A lysine, set just after a proline at the start of a helix, was the most distinctive residue of this site, offering a long greasy stem and a charged tip beside a glycine-rich stretch. The target was the dinitrogenase iron-molybdenum cofactor biosynthesis protein from Synergistales, or possibly one domain of it, and the binder was a 66-residue helical miniprotein. All structures and binding effects described here were computed, and none was measured.

Target sequence: MRSYIAVPSDGRSEGDPVSERFARASYFLLFDEEGTLQQVIENKAKEAGHGAGGRAVQELSRQGVSVVLAPRVGPKAQGALDAAGIKFSEVTLPITCERAVREYIKQRS

Starting binder sequence: SEAAALLGLSPEQAREVEDFYRSFDEDEEAAQAGEAAASGVFTPRDSELFPLLIRVLDMEDRLRQQ

Backbone model:
């Protein structure tokens, strides 16, 4: 069973900042439930002329993401995440991706 | 679109899916502005269109792979 924590990121490294944008972030970093970075996804929705939010949710759903850590999402994107079974957890910027994940895991327990 | 045609969507369905897809543009702008989340609730119609949108996007991915 795979269950990933996704973080929109400005860069490919877990030490890079969490992106201010969800749908148009440059990358999504996928961490396992122990906080280990497992995958780096280049976010193709960033290049979309329209519909980036729906495109991003589709990709995260396909990858087996169960929760997204982001500073904000719009209400339409939230509805799509709900429909895909993906939880949203708010992050306060500035923070690195690895730190956001570590704090999420710590607070979850 | 080519993806919509290959999936057999009617012109009406294709237009509704496109409108739904574009509705995310305003959503992202509101979120970026830092406003409290609007009550742009995911409607029952959105729930019907979301699976179609997913199929369209998946087909677009396949077409891009050749």
């Amino acid at each position: 069973m795979r269950s990933y924590i996704a973080v929109p990121s400005d860069g490919r490294s877990e030490g890079d900042p969490v992106s201010e944008r969800f749908a148009r972030a440059s990358y999504f970093l996928l961490f396992d439930e122990e906080g280990t970075l497992q995958q780096v996804i280049e976010n193709k929705a960033k290049e979309a002329g329209h519909g980036a939010g729906g495109r991003a949710v589709q990709e995260l759903s396909r990858q087996g993401v169960s929760v997204v850590l982001a500073p904000r999402v719009g209400p339409k994107a939230q509805g799509a995440l709900d429909a895909a079974g993906i939880k949203f957890s708010e992050v306060t910027l500035p923070i690195t991706c690895e730190r956001a994940v570590r704090e999420y895991i710590k607070q979850r327990s | 679109s080519e993806a919509a045609a290959l999936l057999g969507l009617s012109p009406e369905q294709a237009r509704e899916v496109e409108d739904f897809y574009r509705s995310f543009d305003e959503d992202e702008e509101a979120a970026q502005a830092g406003e409290a989340a609007a009550s742009g609730v995911f409607t029952p119609r959105d729930s019907e269109l979301f699976p179609l949108l997913i199929r369209v996007l998946d087909m677009e991915d396949r077409l891009r792979q050749q």

That lysine was target Lys76. Each step edited the binder and was compared with the reference, the best design up to that point.

The first step, Asp27Asn/Glu60Asp, was expected to reduce affinity. Binder Asp27, in the second helix, had hydrogen-bonded to the backbone of target Lys76 and Ala77, while Glu60, in the third, had formed a salt bridge with target Arg55. The variant could not be placed reliably. Exposed backbone amides at the start of a helix suit a carboxylate, so neutralizing one acid may have hurt, as may shortening the other.

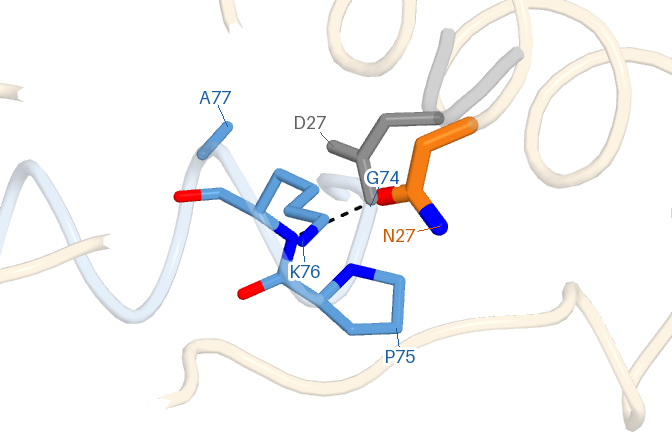
Asp27Asn near target Gly74, Pro75, Lys76 and Ala77, with the old side chain gray, the new one orange and the target's residues blue. Here and below, any dashes link polar atoms that lie close in one sampled model; the text counts only contacts that most of the models share.

Glu28Tyr/Leu57Ile was expected to reduce affinity relative to the starting design. Binder Glu28 had only grazed the target loop from Arg21 to Arg24, and Leu57 had rested against target Arg55 and Gln58. No dependable binding arrangement emerged. Either the loss of an acid near arginines or the earlier branching of isoleucine could have been responsible.

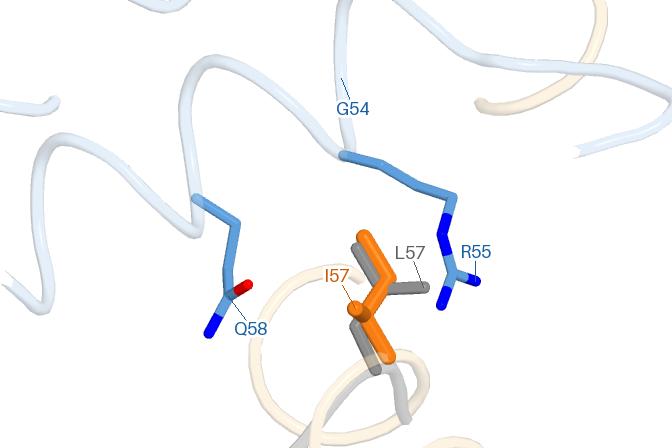
Leu57Ile beside target Gly54, Arg55 and Gln58.

Ile54Met, in the third helix, was expected to enhance affinity and became the reference. Methionine lay against target Gln58, as isoleucine had. Binder Asp58 lost its hydrogen bond to that glutamine, but binder Glu28 and Gly40 gained bonds to the backbone of target Phe22 and Lys76, respectively. The flexible, unbranched side chain perhaps let the whole binder settle differently.

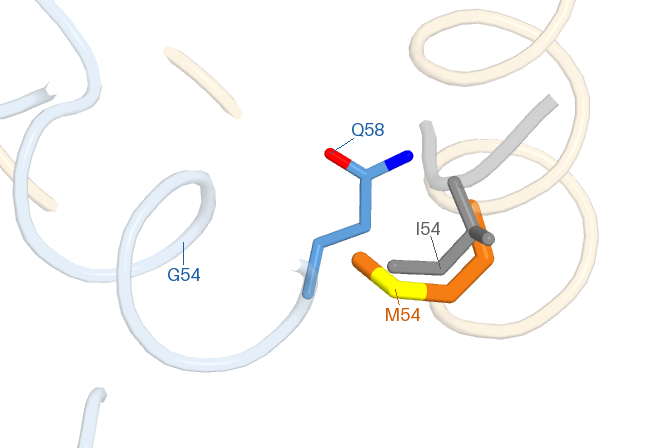
Ile54Met with target Gly54 and Gln58.

Next came Phe24Leu/Asp25Asn/Ala36Tyr/Glu60Pro, which was expected to reduce affinity. Binder Phe24 had filled the space between target Gly51, Gly53, Gly54, Lys76, Ala77 and Ala80, and Asp25 had bonded to the target Gly51 backbone. Ala36 had made no lasting contact. The variant's placement was uncertain and no edit could be singled out, though proline both removed the acid facing target Arg55 and risked distorting the third helix.

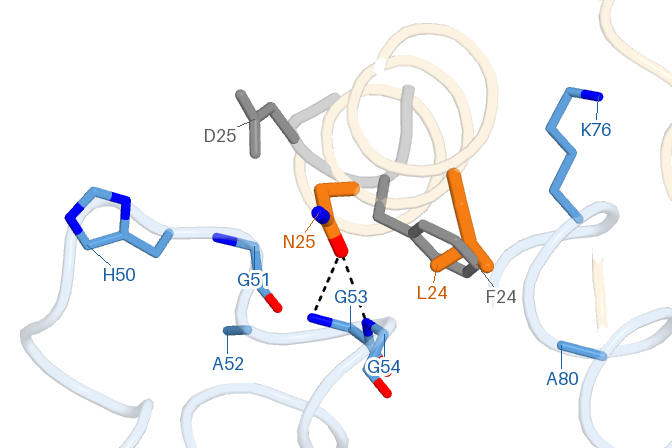
Phe24Leu and Asp25Asn near target His50 to Gly54, Lys76 and Ala80.

Arg22Met/Asp27Asn/Glu28Gly/Leu57Tyr was expected to reduce affinity sharply. The edits removed side chains that had bonded to the target: binder Arg22 to His50, Asp27 to the Lys76 and Ala77 backbone, and Glu28 to the Phe22 and Ala23 backbone. They also put a ring where leucine had met target Arg55 and Gln58. No credible complex was obtained, plausibly because several anchors changed together.

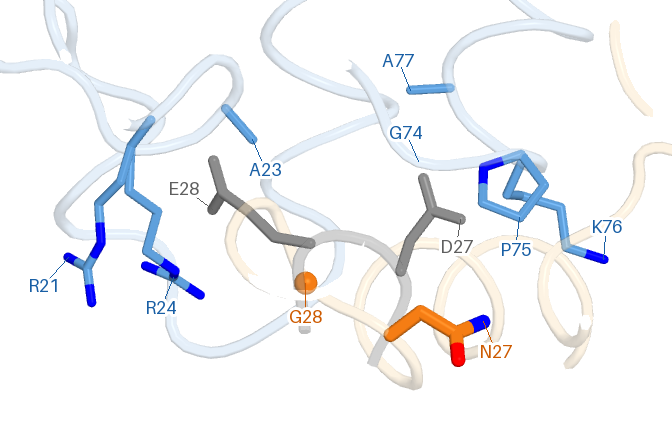
Asp27Asn and Glu28Gly, overlaid on the earlier design's pose, with target Arg21, Ala23, Arg24 and Gly74 to Ala77.

With Ser23Ala/Phe42Leu, the changes were expected to reduce affinity. Binder Ser23 had brushed target Lys76, while Phe42, in the loop between the second and third helices, had covered target Lys76, Gly79 and Ala80. The variant's position was unresolved, leaving no new contacts to explain the result.

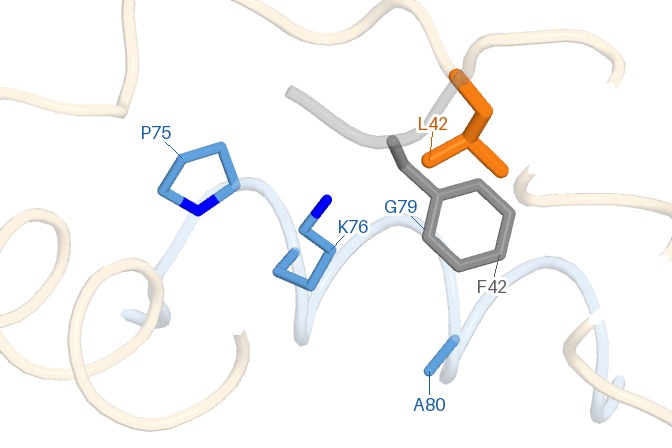
Phe42Leu, overlaid on the earlier design's pose, near target Pro75, Lys76, Gly79 and Ala80.

Phe24Gln/Ala30Val/Asp46Arg/Glu60Val was expected to reduce affinity greatly. It put a polar group in the largely nonpolar seat of binder Phe24, enlarged a residue skimming target Pro75, and removed the acids paired with target Lys76 and Arg55. Arg46 could also have repelled that lysine, although without a trustworthy model of the complex this remained an inference.

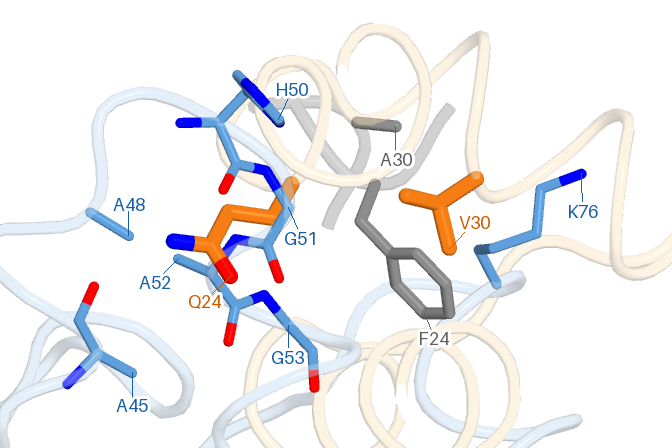
Phe24Gln and Ala30Val, overlaid on the earlier design's pose, with target Ala45, Ala48, His50 to Gly53 and Lys76.

Ser23Ala on its own was expected to reduce affinity. Like serine, alanine only brushed target Lys76. Binder Tyr21, Arg22 and Phe24 lost contacts with target His50 and Gly51, while Asp25, Glu28 and Gln32 gained others. The cost seemed to lie in how this particular reference shifted, since the local contact did not explain it.

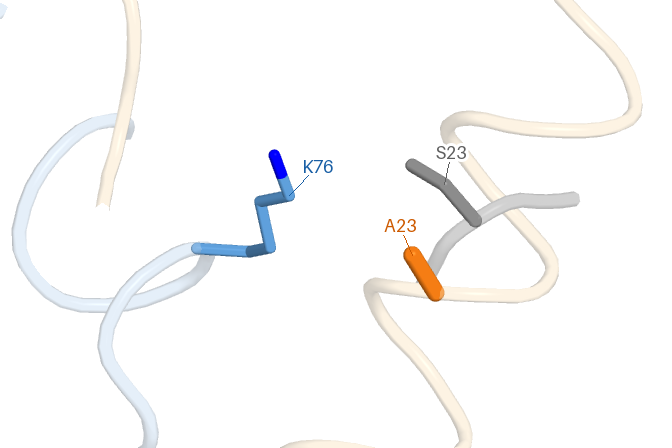
Ser23Ala beside target Lys76.

Gly40Leu/Phe50Leu was expected to leave affinity about the same, and the reference stayed. The backbone bond from binder position 40 to target Lys76 disappeared. Binder Phe50 had touched target Val57, Ala80, Ala83 and Ala84, whereas leucine reached only Ala80. That broad aromatic contact was apparently dispensable.

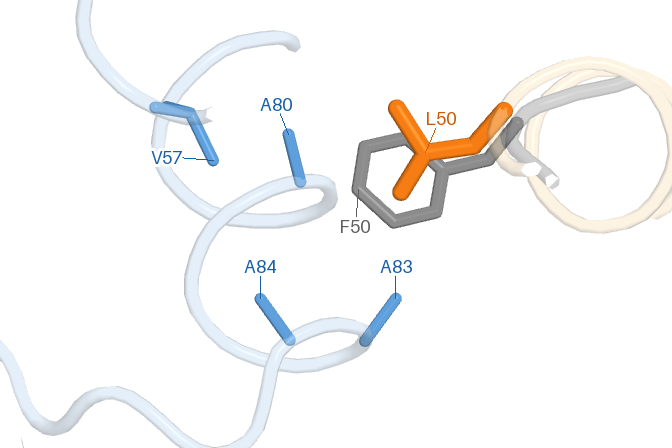
Phe50Leu with target Val57, Ala80, Ala83 and Ala84.

The pair Arg22Gln/Phe24Tyr was expected to reduce affinity substantially, and gave no reliable docking arrangement. Binder Arg22 had bonded to target His50, and Phe24 had sat against the target's glycines and alanines. A hydroxyl may have been hard to accommodate there, but the loss of the arginine could not be ruled out.

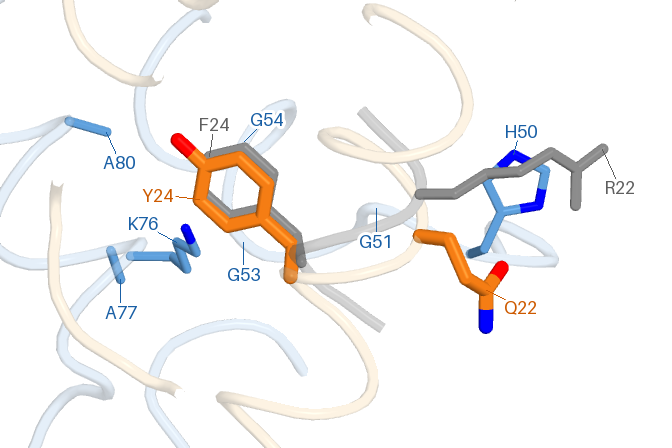
Phe24Tyr and Arg22Gln near target His50, Gly51, Gly53, Gly54, Lys76, Ala77 and Ala80.

Asp27Leu/Phe42Tyr/Glu60Lys/Asp61Glu was expected to reduce affinity by a wide margin. Leucine could not reproduce the hydrogen bonds of binder Asp27, and Lys60 brought positive charge toward target Arg55. The other edits enlarged the ring over target Gly79 and lengthened the acid paired with target Arg55 and Arg62. How the variant would sit was unclear, but the two lost acids were plausible causes.

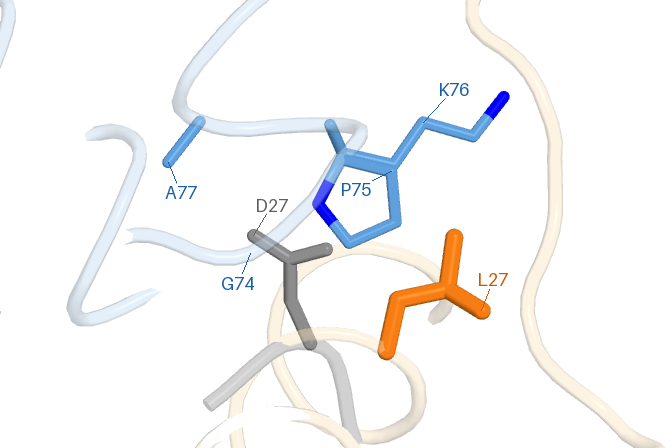
Asp27Leu near target Gly74, Pro75, Lys76 and Ala77.

Tyr21Ala, in the second helix, was expected to reduce affinity. Tyrosine had lain against target His50 and Gly51 and bonded to the His50 backbone. Alanine still touched that histidine and made a backbone bond with target Gly51, but binder Glu28, Ala31 and Gly40 lost contacts. A longer side chain here may have helped steady the binder.

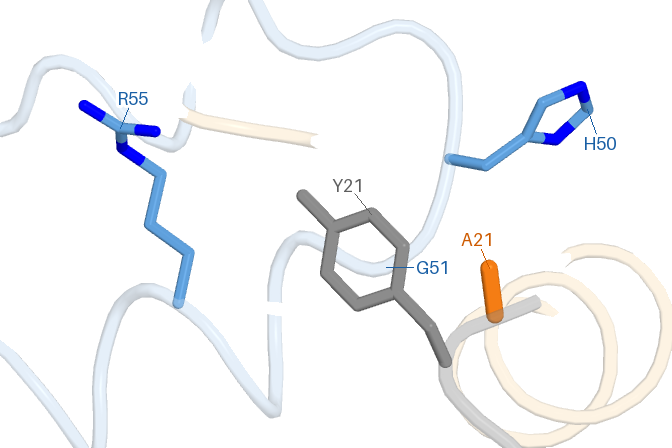
Tyr21Ala with target His50, Gly51 and Arg55.

Phe24Ile/Ser39Gly/Phe42Leu/Phe50Ala was expected to enhance affinity, and all four edits entered the reference. Binder Ile24 kept contact with target Gly53, Lys76 and Ala77, and Leu42 met target Pro75, Lys76 and Gly79. Ala50 only skimmed the target, and Gly39 had no persistent partner. Shrinking three rings together may have allowed a different fit, which could explain why Phe42Leu had fared differently in other company.

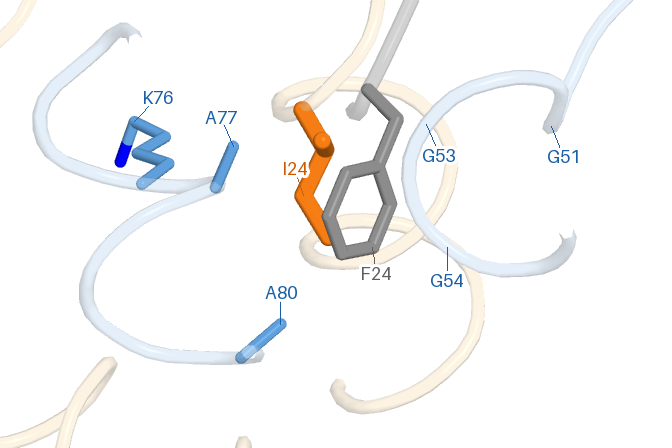
Phe24Ile among target Gly51, Gly53, Gly54, Lys76, Ala77 and Ala80.

Gly40Ser was expected to have little effect on affinity and was not kept. Both residues made only glancing contact with target Pro75, suggesting that this loop position offered a side chain little to grip.

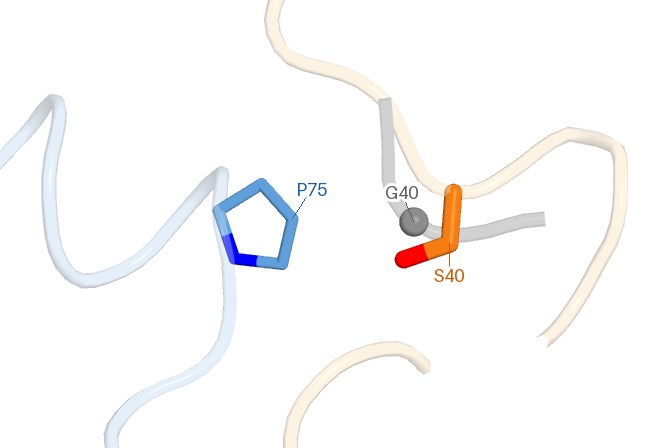
Gly40Ser beside target Pro75.

The step Tyr21Arg/Val41Pro was expected to enhance affinity and supplied the next reference. Binder Arg21 kept the contact with target Gly51 but traded tyrosine's hydrogen bond to target Arg55 for a nearby like charge, hardly an obvious gain. Where valine had only grazed the target, the backbone of Pro41 bonded to target Lys76. Proline may have organized the loop, though neither edit was tested alone.

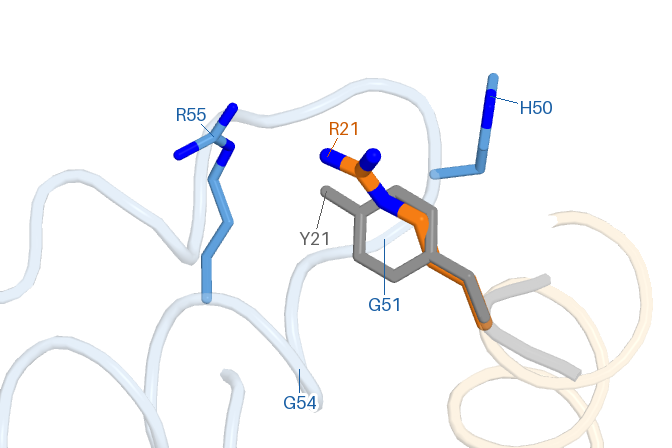
Tyr21Arg near target His50, Gly51, Gly54 and Arg55.

Ser23Ala/Ala37Pro was expected to enhance affinity, and both edits were carried forward. Binder Ala23 now nestled against target Lys76, and Pro37 touched target Pro75 as alanine had. Since Ser23Ala alone had been unfavorable earlier, either the remodelled interface suited it better or a stiffer loop outweighed its cost.

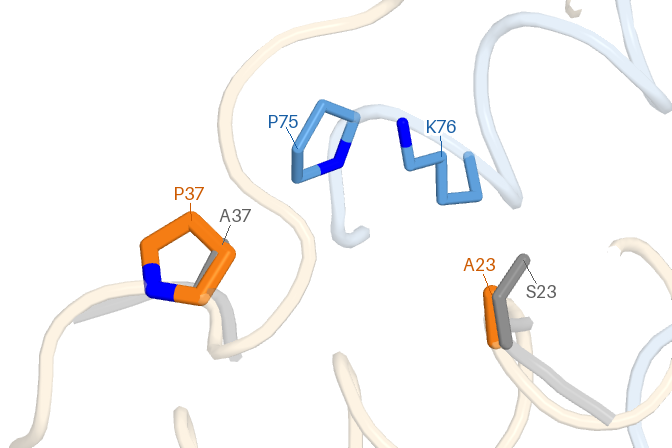
Ala37Pro and Ser23Ala with target Pro75 and Lys76.

Ala23Val/Leu42Phe/Glu60Arg/Arg64Ala was expected to reduce affinity markedly. Binder Val23 still met target Lys76, but Phe42 lost leucine's contact with it. Arg60 replaced the salt bridge to target Arg55 with a like charge, the most evident liability. Removing binder Arg64 from near the same arginine did not compensate.

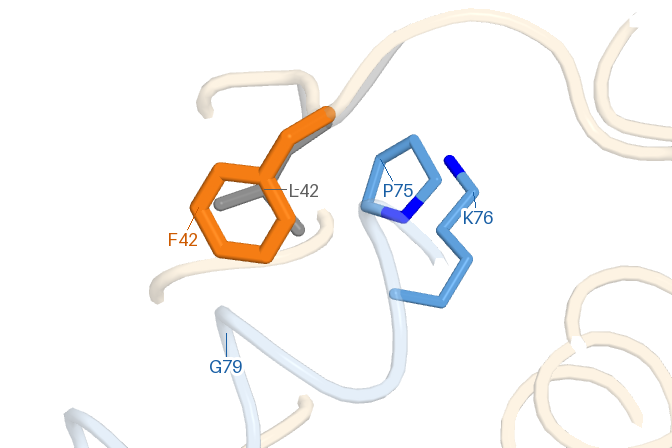
Leu42Phe near target Pro75, Lys76 and Gly79.

Leu6Ala/Ala38Pro was expected to enhance affinity and became the reference. Neither position, in the first helix or the loop, held a lasting target contact before or after. Binder Leu57 and Asp58 gained hydrogen bonds to target Gln58. Any benefit was presumably indirect, perhaps through loop stiffness or helix packing.

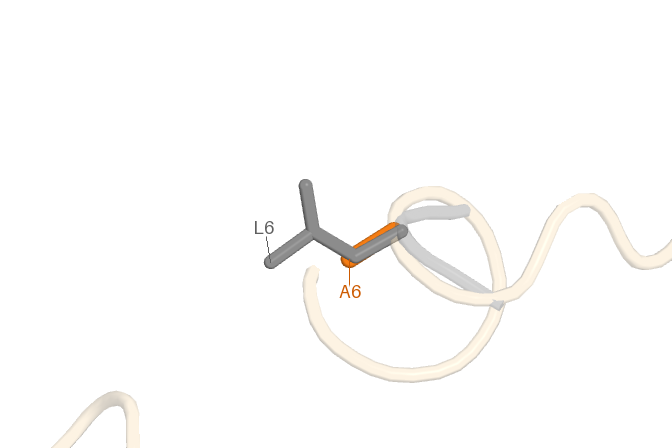
Leu6Ala, with no target residue close enough to be drawn.

Asp25Glu/Gly40Pro/Leu42Gln/Asp58Gly was expected to reduce affinity heavily. Binder Glu25 gained a salt bridge with target Arg24 but lost aspartate's bond to the target Gly53 backbone. Gln42 bonded to the target Pro75 backbone yet left Lys76, and Gly58 gave up the bond to target Gln58. Pro40 stayed peripheral, while binder Gly39 and Pro41 lost their backbone bonds to target Lys76. The new polar contacts apparently could not repay these losses.

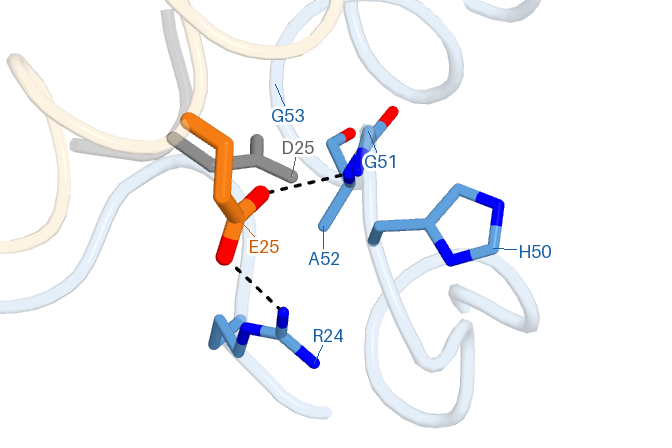
Asp25Glu with target Arg24 and His50 to Gly53.

The best design overall was therefore the one completed by Leu6Ala/Ala38Pro, which also carried Tyr21Arg, Ser23Ala, Phe24Ile, Ala37Pro, Ser39Gly, Val41Pro, Phe42Leu, Phe50Ala and Ile54Met. Its interface was modelled with confidence, and it was expected to bind far better than the starting design.

Final binder sequence: SEAAAALGLSPEQAREVEDFRRAIDEDEEAAQAGEAPPGGPLTPRDSELAPLLMRVLDMEDRLRQQ

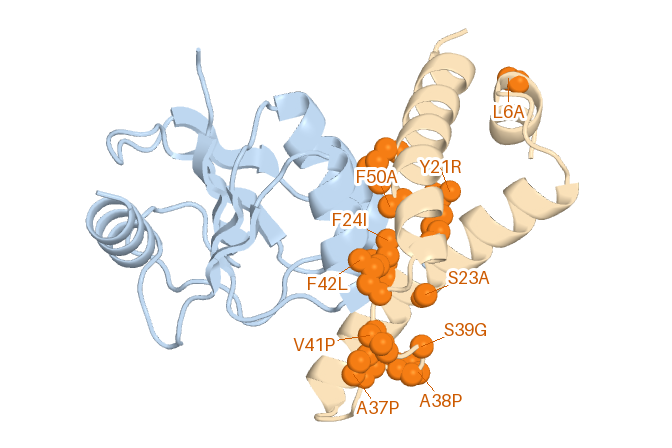
The final complex, with the target pale blue, the binder pale orange and the side chains that differ from the start as orange spheres.

The predictions favored a binder that surrounded target Lys76: nonpolar Phe20, Ile24 and Leu42 against it, Asp46 at its charge, and the loop backbone at Gly39 and Pro41 hydrogen-bonding to it. Short acids at binder positions 25 and 27 met the target backbone at Gly51 to Gly53 and at Lys76, while Glu28 met it at Ala23 and Arg24. In the third helix, the favored design set Met54 against target Val57, Leu57 and Asp58 at target Gln58, and Glu60 and Asp61 at target Arg55, with Asp61 also reaching Arg62.

The predictions also favored smaller aliphatic residues at binder positions 24, 42 and 50 when introduced together, and prolines at 37, 38 and 41. They disfavored variants that replaced Asp27 or Glu60, put a positive charge at 46 or 60, placed polar groups at 24 or 42, or trimmed position 21 to alanine. Most of these edits came in groups, so the overall pattern was better supported than any single substitution.